User: How does an antibody grip a surface that mixes glutamates and lysines with exposed backbone and a few hydrophobic side chains? That is the problem at this site on a translation initiation factor from Saprospiraceae.

The target sequence, possibly a single domain, is: MAKKLNNLSDLSMAYSTHSHEPEVQDMMKNSNYSNQVVRVQLDSKLRGGKAVTKVLGLNLMEKELESLAKEFKQKCGVGGSSKEGIIIIQGDHVEKIIALLIAKGFKNTKRTGG

The starting antibody Fv is: VH: QVQLQESGPGLVKPSETLSLTCTVSGFSISWYNWHWVRQAPGKGLEWLGVIIAGGTTNYNTPFTSRLTISVDTSKNQFSLKLSSVTAADTAVYYCARGDSNYPKHWGQGTLVTVSS VL: EIVLTQSPDFQSVTPKEKVTITCRASQSIDKYLHWYQQKPDQSPKLLIKHAKELQSGIPSRFSGSGSGTDFTLTINSLEAEDAATYYCQQSFNSPPTFGQGTKLEIK

Folding the sequences together gives this model.
């Protein structure tokens, strides 16, 4: 994505022929995301012995968190949920979820735990 | 059953730092979100901030320059420090566990009076 | 920030009656509205999350409704222990905000 689109005041003027509110919002969200300390963890000792991937440290309002969880479920092809601000995805998808988070602008995302 | 207990001085002098600790039993502090909320005498509830599982903090706008929320995993505690207090900071302070955006399980609350 | 306005501020009620408390948001907050009960000298207790989801251990006489900007907490057949202050709270936008409270007293 071109970095020139991050100039918010000029983007408003440049978008006079179209509504670019979602695009400006995405750039602002990406800027806000880079400072969040996000950790992705495999939890392999759940009920029934099945592993889950947990995402911790997201500083998002609940609607955004639910939307992100839905995207992870779709892209990983598995079930999952968000509970108490934590995204839980069935199975071991740690590396894929880290890649998705970094691509969305969560630059401070790392694996943690076992 | 989660149990949360606030502790700290009940009286703080103006311009000093208000410091409170919430002791958590029944749950590991590392896996949940921990809130501070306050209530001035006779007034409504005011959300101060949260420390999210993984360590990220989110503070209410008026408090971003004065408020620090932190975790001590070895003691299973989280804390609040509010600097440069005035009489307007007199309140009952509650710690709570919950979702990252709303509290669910609340401590008993502790009154802190800011007075010289 | 999102302002939540509750009505009424205060209501004196008779046991066994139906009580309705409203919460109006300054903008749409979808379903992201929660209700708390605070009895005198006690901490708040979560009654209902996401407008309608009754929490475990809360009597079935409590119910919630609404979405968008207008929300209602209903107490069917009020009991004496329901005398308390009730708060709504939104989790749609940062910062989370509370309504000003509605105090219920028993006649």
């Amino acid at each position: 994505m071109a970095k020139k689109l991050n100039n918010l005041s000029d983007l408003s003027m440049a978008y006079s022929t179209h509504s670019h509110e979602p695009e400006v919002q995405d750039m602002m969200k990406n800027s806000n995301y880079s400072n969040q300390v996000v950790r992705v963890q495999l939890d392999s000792k759940l009920r029934g012995g099945k592993a889950v991937t947990k995402v911790l440290g997201l500083n998002l309002m609940e609607k955004e968190l639910e939307s992100l969880a839905k995207e992870f479920k779709q892209k990983c092809g598995v079930g999952g949920s968000s509970k108490e601000g934590i995204i839980i995805i069935q199975g071991d998808h740690v590396e894929k979820i880290i890649a998705l988070l970094i691509a969305k602008g969560f630059k401070n995302t790392k694996r943690t735990g076992g | 059953q989660v149990q949360l207990q606030e502790s700290g001085p009940g009286l703080v002098k103006p311009s000093e730092t208000l410091s409170l600790t919430c002791t958590v039993s029944g749950f590991s502090i590392s896996w949940y979100n921990w809130h501070w909320v306050r209530q001035a005498p006779g007034k409504g509830l005011e959300w101060l901030g949260v420390i999210i599982a993984g360590g990220t903090t989110n503070y209410n706008t008026p408090f971003t320059s004065r408020l620090t929320i932190s975790v001590d995993t070895s003691k299973n505690q989280f804390s609040l420090k509010l600097s440069s207090v005035t009489a307007a900071d007199t309140a009952v302070y509650y710690c709570a566990r919950g979702d990252s955006n709303y509290p669910k399980h609340w401590g008993q609350g502790t009154l802190v009076t800011v007075s010289s | 920030e999102i302002v939540l306005t509750q009505s009424p501020d205060f209501q004196s009620v008779t046991p066994k009656e139906k009580v309705t408390i409203t919460c109006r948001a300054s903008q749409s907050i979808d379903k992201y509205l929660h209700w708390y009960q605070q009895k005198p000298d006690q901490s708040p207790k979560l009654l209902i999350k996401h407008a309608k989801e009754l929490q475990s251990g809360i009597p079935s006489r409590f119910s919630g409704s609404g979405s968008g900007t207008d929300f209602t907490l209903t107490i069917n057949s009020l009991e004496a222990e329901d005398a308390a202050t009730y708060y709504c709270q939104q989790s749609f936008n940062s910062p989370p905000t509370f309504g000003q409270g509605t105090k219920l007293e028993i006649k």

Expert: Polar groups need partners to replace the water they lose on burial, while hydrophobic groups need a close fit. The structures and outcomes here all come from computational prediction, so real binding may differ. Numbering runs sequentially along each chain, without an antibody scheme, and each variant is compared with the baseline, the best design so far.

User: What does light-chain Y32N do in CDR-L1?

Expert: It ranks lower. The tyrosine lies against target E62, K63 and E66 and hydrogen bonds to E66. Asparagine is probably too short to cover that stretch of helix, though the variant has no reliable pose to confirm this.

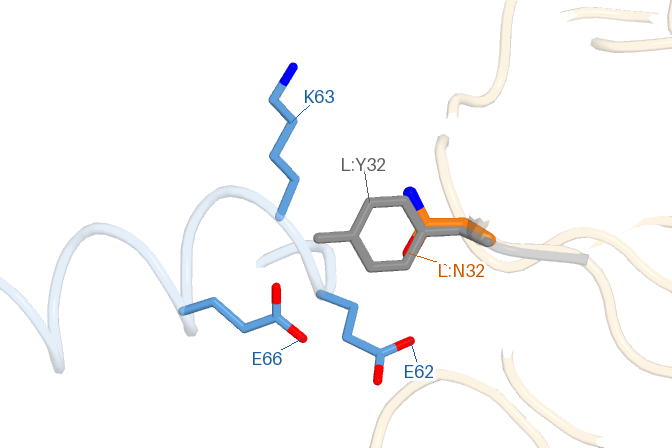
Light-chain Y32N is overlaid on the earlier pose, with the old side chain gray, the new one orange, and target E62, K63 and E66 blue. Throughout, dashed lines are the polar contacts of just the one model drawn; the text goes by what most predictions agree on, which may be fewer bonds.

User: And heavy-chain R97T with G98S, in CDR-H3?

Expert: Predicted binding is weaker. R97 forms a salt bridge with target E84, which G98 only grazes. Losing that charge pair is a plausible cause, but the new pose is uncertain and the edits cannot be separated.

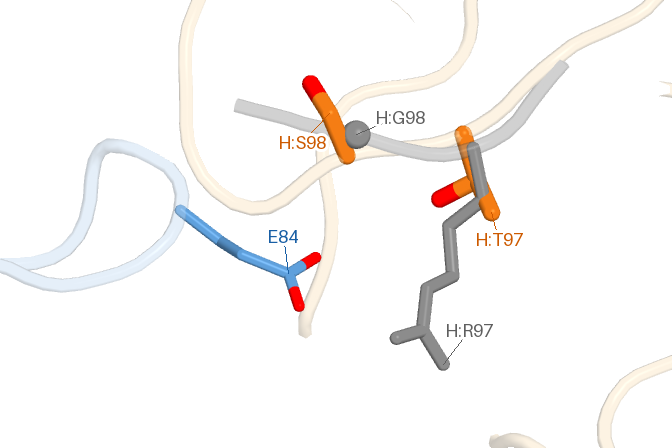
Heavy-chain R97T and G98S are overlaid on the earlier pose beside target E84.

User: How does heavy-chain A53M fare in CDR-H2?

Expert: This variant ranks lower. The alanine just brushes target L56 and G57. Methionine cannot be placed with confidence, but there may be too little room for a long side chain.

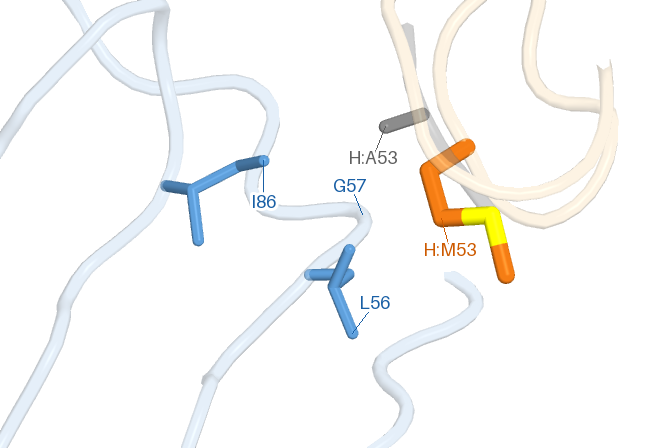
Heavy-chain A53M appears with target L56, G57 and I86.

User: What about heavy-chain Y102R in CDR-H3?

Expert: Predicted affinity is higher, and this becomes the baseline. Tyrosine rests against target E62, whereas arginine forms a salt bridge with it, probably a better match for the acid on this helix. Heavy-chain S100 also gains a hydrogen bond to the backbone of target L60.

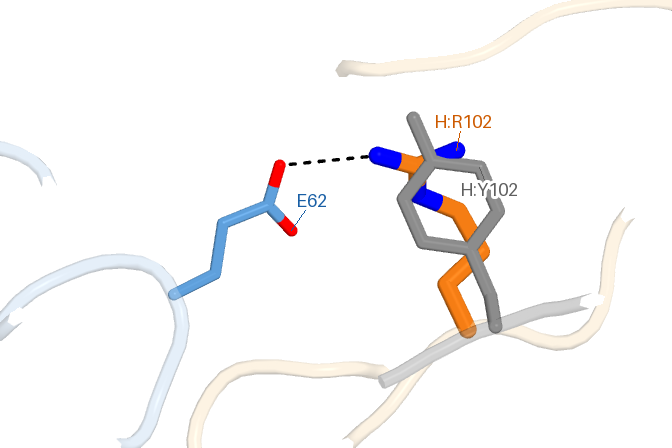
Heavy-chain Y102R is shown beside target E62.

User: What happens with heavy-chain A53K?

Expert: Predicted binding is much weaker. In this baseline the alanine lightly touches target V37 and G57, and lysine yields no dependable pose. Taken with the methionine result, this suggests that long side chains fit poorly, charged or not.

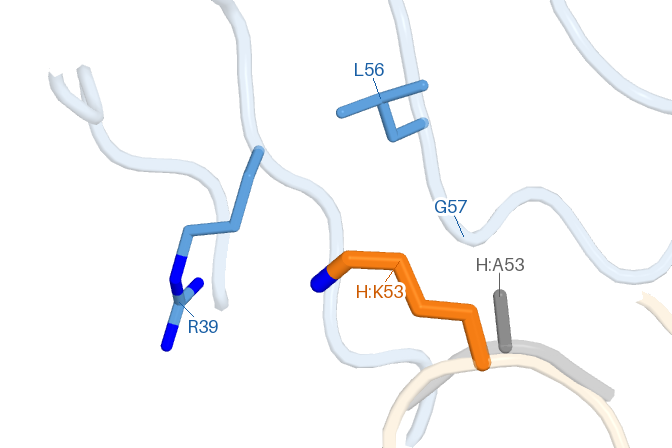
Heavy-chain A53K is overlaid on the earlier pose near target R39, L56 and G57.

User: How about heavy-chain T56S in CDR-H2 with D99S in CDR-H3?

Expert: The pair ranks higher, and both edits join the baseline. S56 keeps only a trace of threonine's contact with target N59. S99 still sits against target E84 but removes a negative charge close to target E62. Elsewhere, heavy-chain W31 and Y32 gain contact with target T112 and I86 respectively, and heavy-chain H105 hydrogen bonds to E84. Relief of repulsion is a reasonable explanation, although neither edit is assessed alone.

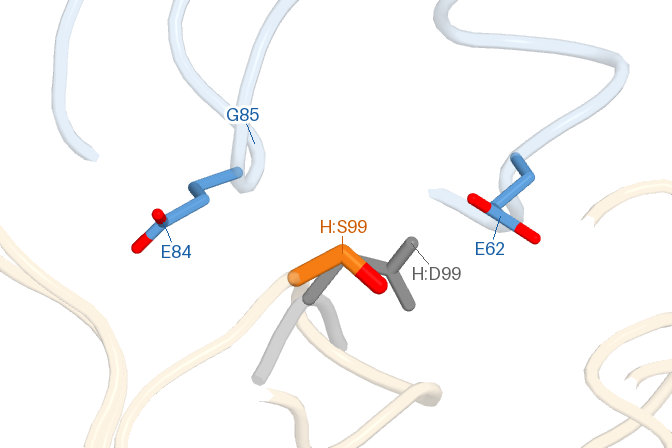
Heavy-chain D99S appears with target E62, E84 and G85.

User: What comes of heavy-chain Y32K in CDR-H1 with G98Y?

Expert: It ranks far lower. Y32 leans on target I86 and G98 skims target E84, but neither replacement holds a steady contact. The pose shifts, and despite new contacts elsewhere, heavy-chain N33 loses its bond to the E84 backbone and heavy-chain I52 leaves target G57. Lost aromatic packing, crowding at the glycine, or both could be responsible.

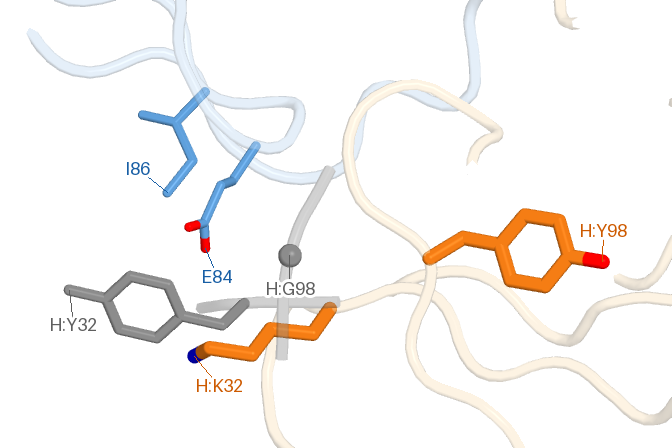
Heavy-chain Y32K and G98Y are shown with target E84 and I86.

User: And light-chain S91K, in CDR-L3?

Expert: Predicted affinity is much lower. Serine nestles against target E62 and hydrogen bonds to it. Lysine offers a complementary charge, yet no trustworthy pose emerges, so its length may be more than this spot can hold.

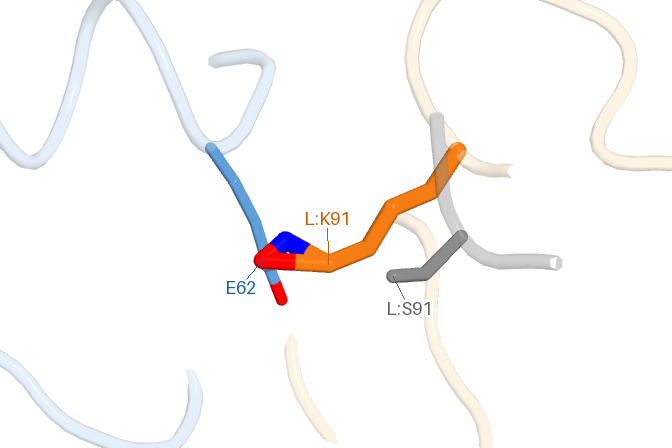
Light-chain S91K is drawn beside target E62.

User: What do heavy-chain I52S, in CDR-H2, and R102Y do together?

Expert: They weaken predicted binding. Isoleucine covers target loop residues G57 and N59, which serine hardly reaches, and tyrosine trades the salt bridge with target E62 for simple packing. Heavy-chain N58 also loses its hydrogen bond to N59. The reversal at 102 probably contributes, leaving the cost of I52S unclear.

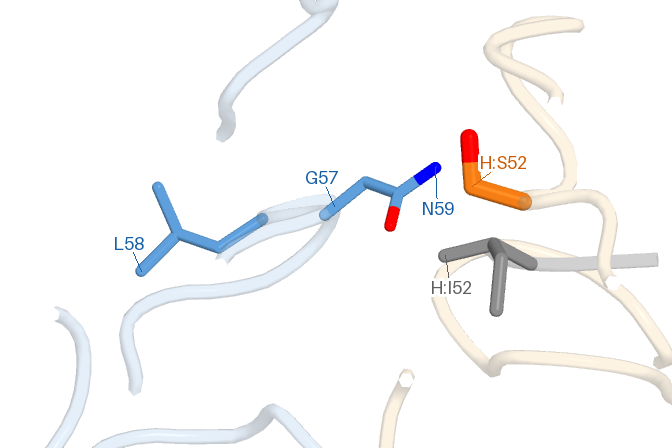
Heavy-chain I52S appears with target G57, L58 and N59.

User: How does heavy-chain R102N compare?

Expert: It ranks lower than the baseline. The salt bridge with target E62 dwindles to a faint contact, and heavy-chain W31 parts from target T112. As neutral tyrosine also trails arginine, positive charge with enough reach seems to matter here.

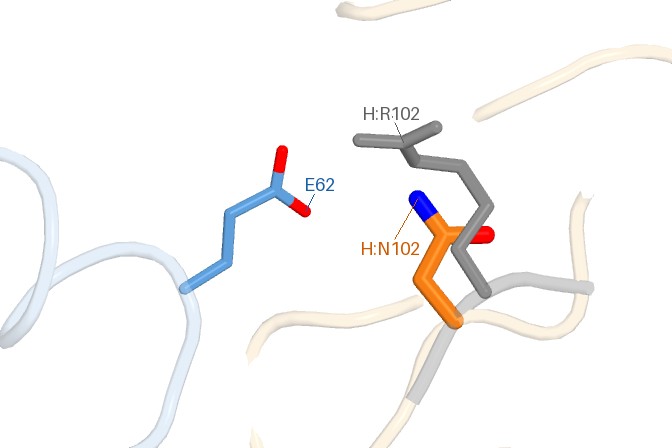
Heavy-chain R102N is shown beside target E62.

User: What about heavy-chain N58D in CDR-H2 with light-chain Y32F?

Expert: Predicted binding is far weaker. N58 hydrogen bonds to target N59, and aspartate replaces its amide with a charged group unable to donate such a bond. Phenylalanine keeps the ring but lacks the hydroxyl for bonding to target E66. Either change could matter, and the pose is too uncertain to tell.

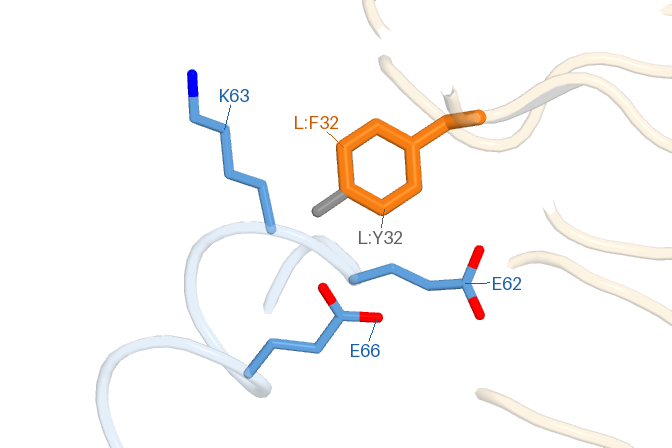
Light-chain Y32F is overlaid on the earlier pose with target E62, K63 and E66.

User: What is the effect of heavy-chain N33F in CDR-H1?

Expert: Predicted affinity is lower. The hydrogen bond to the backbone of target E84 gives way to ring contacts with target N59, E84 and G85. Neighbours rearrange too: heavy-chain S56 gains a bond to N59, while heavy-chain I52 and N58 lose their hold on it. The added packing apparently fails to repay these losses.

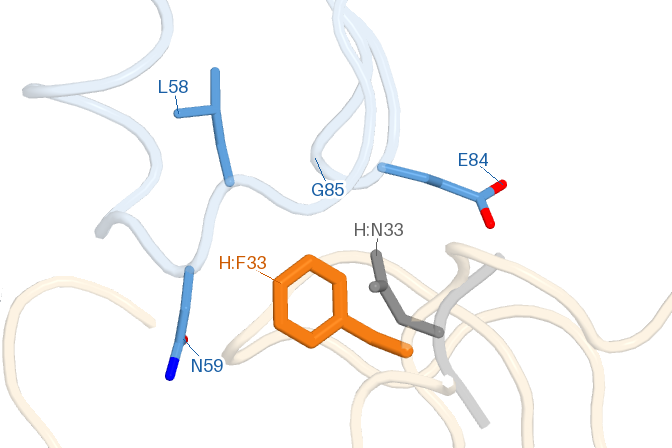
Heavy-chain N33F appears with target L58, N59, E84 and G85.

User: And heavy-chain N101V, in CDR-H3?

Expert: The ranking is about the same, so the baseline stays. Asparagine rests on target M61, while valine, in a shifted pose, just grazes target E62. The contacts do not explain why this matters so little.

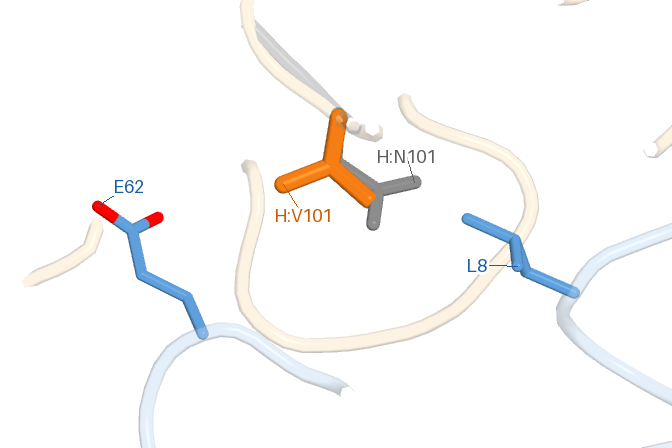
Heavy-chain N101V is shown with target L8 and E62, the old binder overlaid on the new pose.

User: How do heavy-chain G54S in CDR-H2 and light-chain K31Y in CDR-L1 fare?

Expert: Together they rank much lower. G54 makes glancing contact with target V37, and K31 forms a salt bridge with target E66. Tyrosine cannot keep that charge pair, and serine might strain the loop, but the pose is unresolved and neither edit can be singled out.

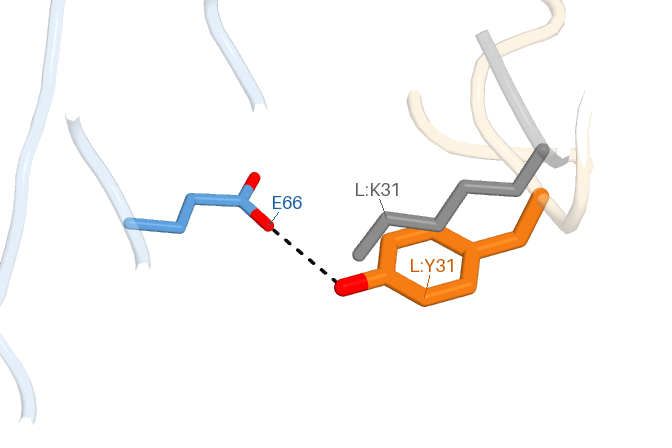
Light-chain K31Y is drawn beside target E66.

User: What happens with heavy-chain R97S plus light-chain S91R?

Expert: Predicted affinity is far lower. The edits remove the arginine that pairs with target E84 and the serine that bonds to target E62. No reliable pose results, but the earlier variants at these positions suggest that both changes could contribute.

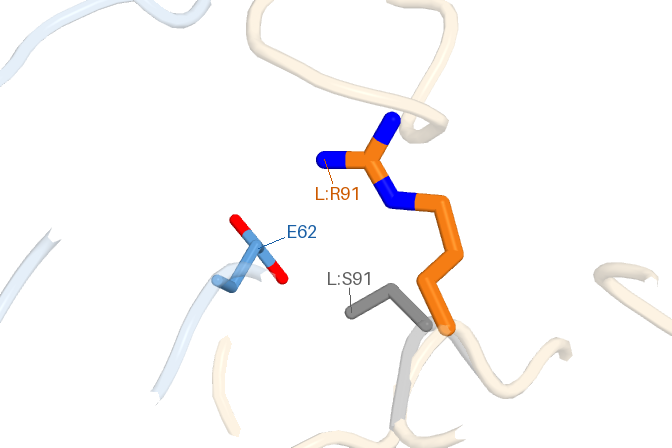
Light-chain S91R is overlaid on the earlier pose beside target E62.

User: What about heavy-chain N33S with R102H?

Expert: This variant ranks lower. Serine loses the backbone bond to target E84 and finds no lasting partner. Histidine, shorter than arginine and mostly neutral, scarcely reaches target E62, and heavy-chain N58 loses its bond to target N59. The cost may be shared among these lost polar contacts.

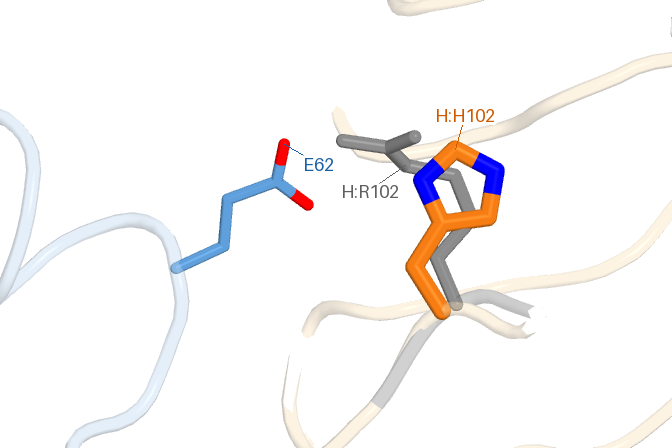
Heavy-chain R102H is shown beside target E62.

User: How does light-chain N93G do in CDR-L3?

Expert: Predicted binding is essentially unchanged, and the edit is not kept. Both residues merely brush target M61, so this side chain probably adds little. Heavy-chain W31 loses contact with target T112 at no evident cost.

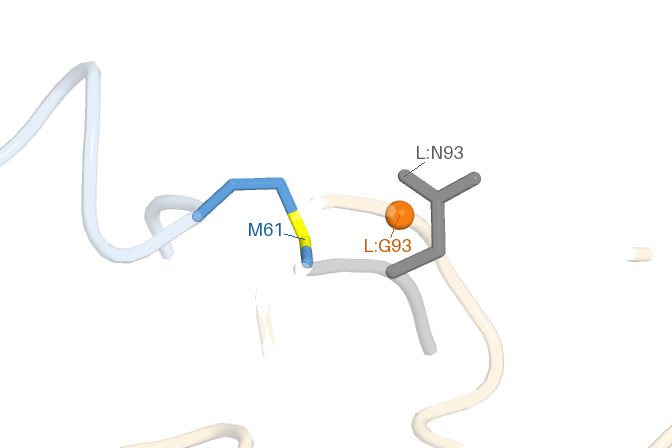
Light-chain N93G appears beside target M61.

User: And heavy-chain W31E, in CDR-H1?

Expert: Predicted binding is stronger, making this the baseline. Tryptophan lies against target L56 and T112. Glutamate keeps the L56 contact and adds a salt bridge with target K54 on the strand, suggesting that matching this charge is worth more than a large ring.

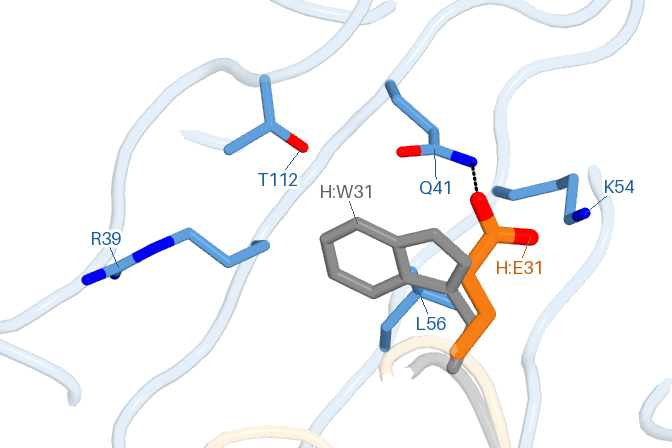
Heavy-chain W31E is shown with target R39, Q41, K54, L56 and T112.

User: Which design ranks highest overall?

Expert: The one carrying heavy-chain W31E, T56S, D99S and Y102R, with the light chain unchanged. It ranks far higher than the start, and its interface is predicted with confidence.

Its sequence is: VH: QVQLQESGPGLVKPSETLSLTCTVSGFSISEYNWHWVRQAPGKGLEWLGVIIAGGSTNYNTPFTSRLTISVDTSKNQFSLKLSSVTAADTAVYYCARGSSNRPKHWGQGTLVTVSS VL: EIVLTQSPDFQSVTPKEKVTITCRASQSIDKYLHWYQQKPDQSPKLLIKHAKELQSGIPSRFSGSGSGTDFTLTINSLEAEDAATYYCQQSFNSPPTFGQGTKLEIK

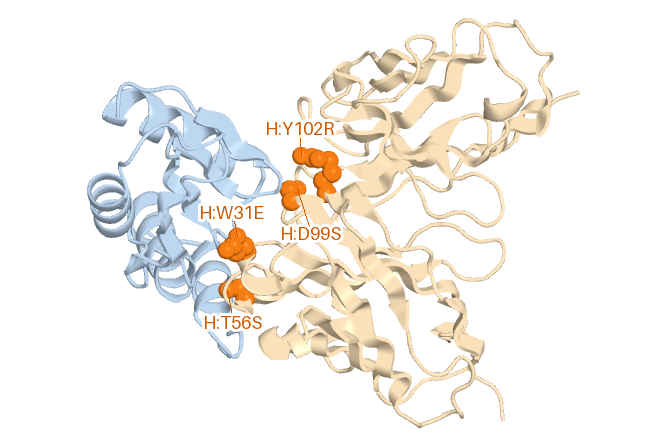
The final complex shows the target in pale blue and the binder in pale orange, with side chains that differ from the start as orange spheres.

User: So what does this target want from a binder?

Expert: The predictions favor opposite charges placed within reach of each other. Heavy-chain R102, R97 and E31 pair with target E62, E84 and K54 respectively, while light-chain K31 and D30 pair with target E66 and K63. Single edits support R102 and E31, whereas the others rest on combined edits or contacts alone.

Around those pairs, the predictions favor well-fitted hydrogen bonds: heavy-chain N33 to the target E84 backbone, heavy-chain N58 to target N59, and light-chain H50 and the small S91 to target E62. Light-chain Y32 supplies both a ring against the helix and a bond to target E66. Heavy-chain I52 and Y32 add packing on the target loop and I86 respectively, though neither is edited alone.

They disfavor long side chains at heavy-chain 53 and light-chain 91, even when the charge looks suitable, as well as a bulky ring at heavy-chain 33 and probably an acid at heavy-chain 99, close to target E62.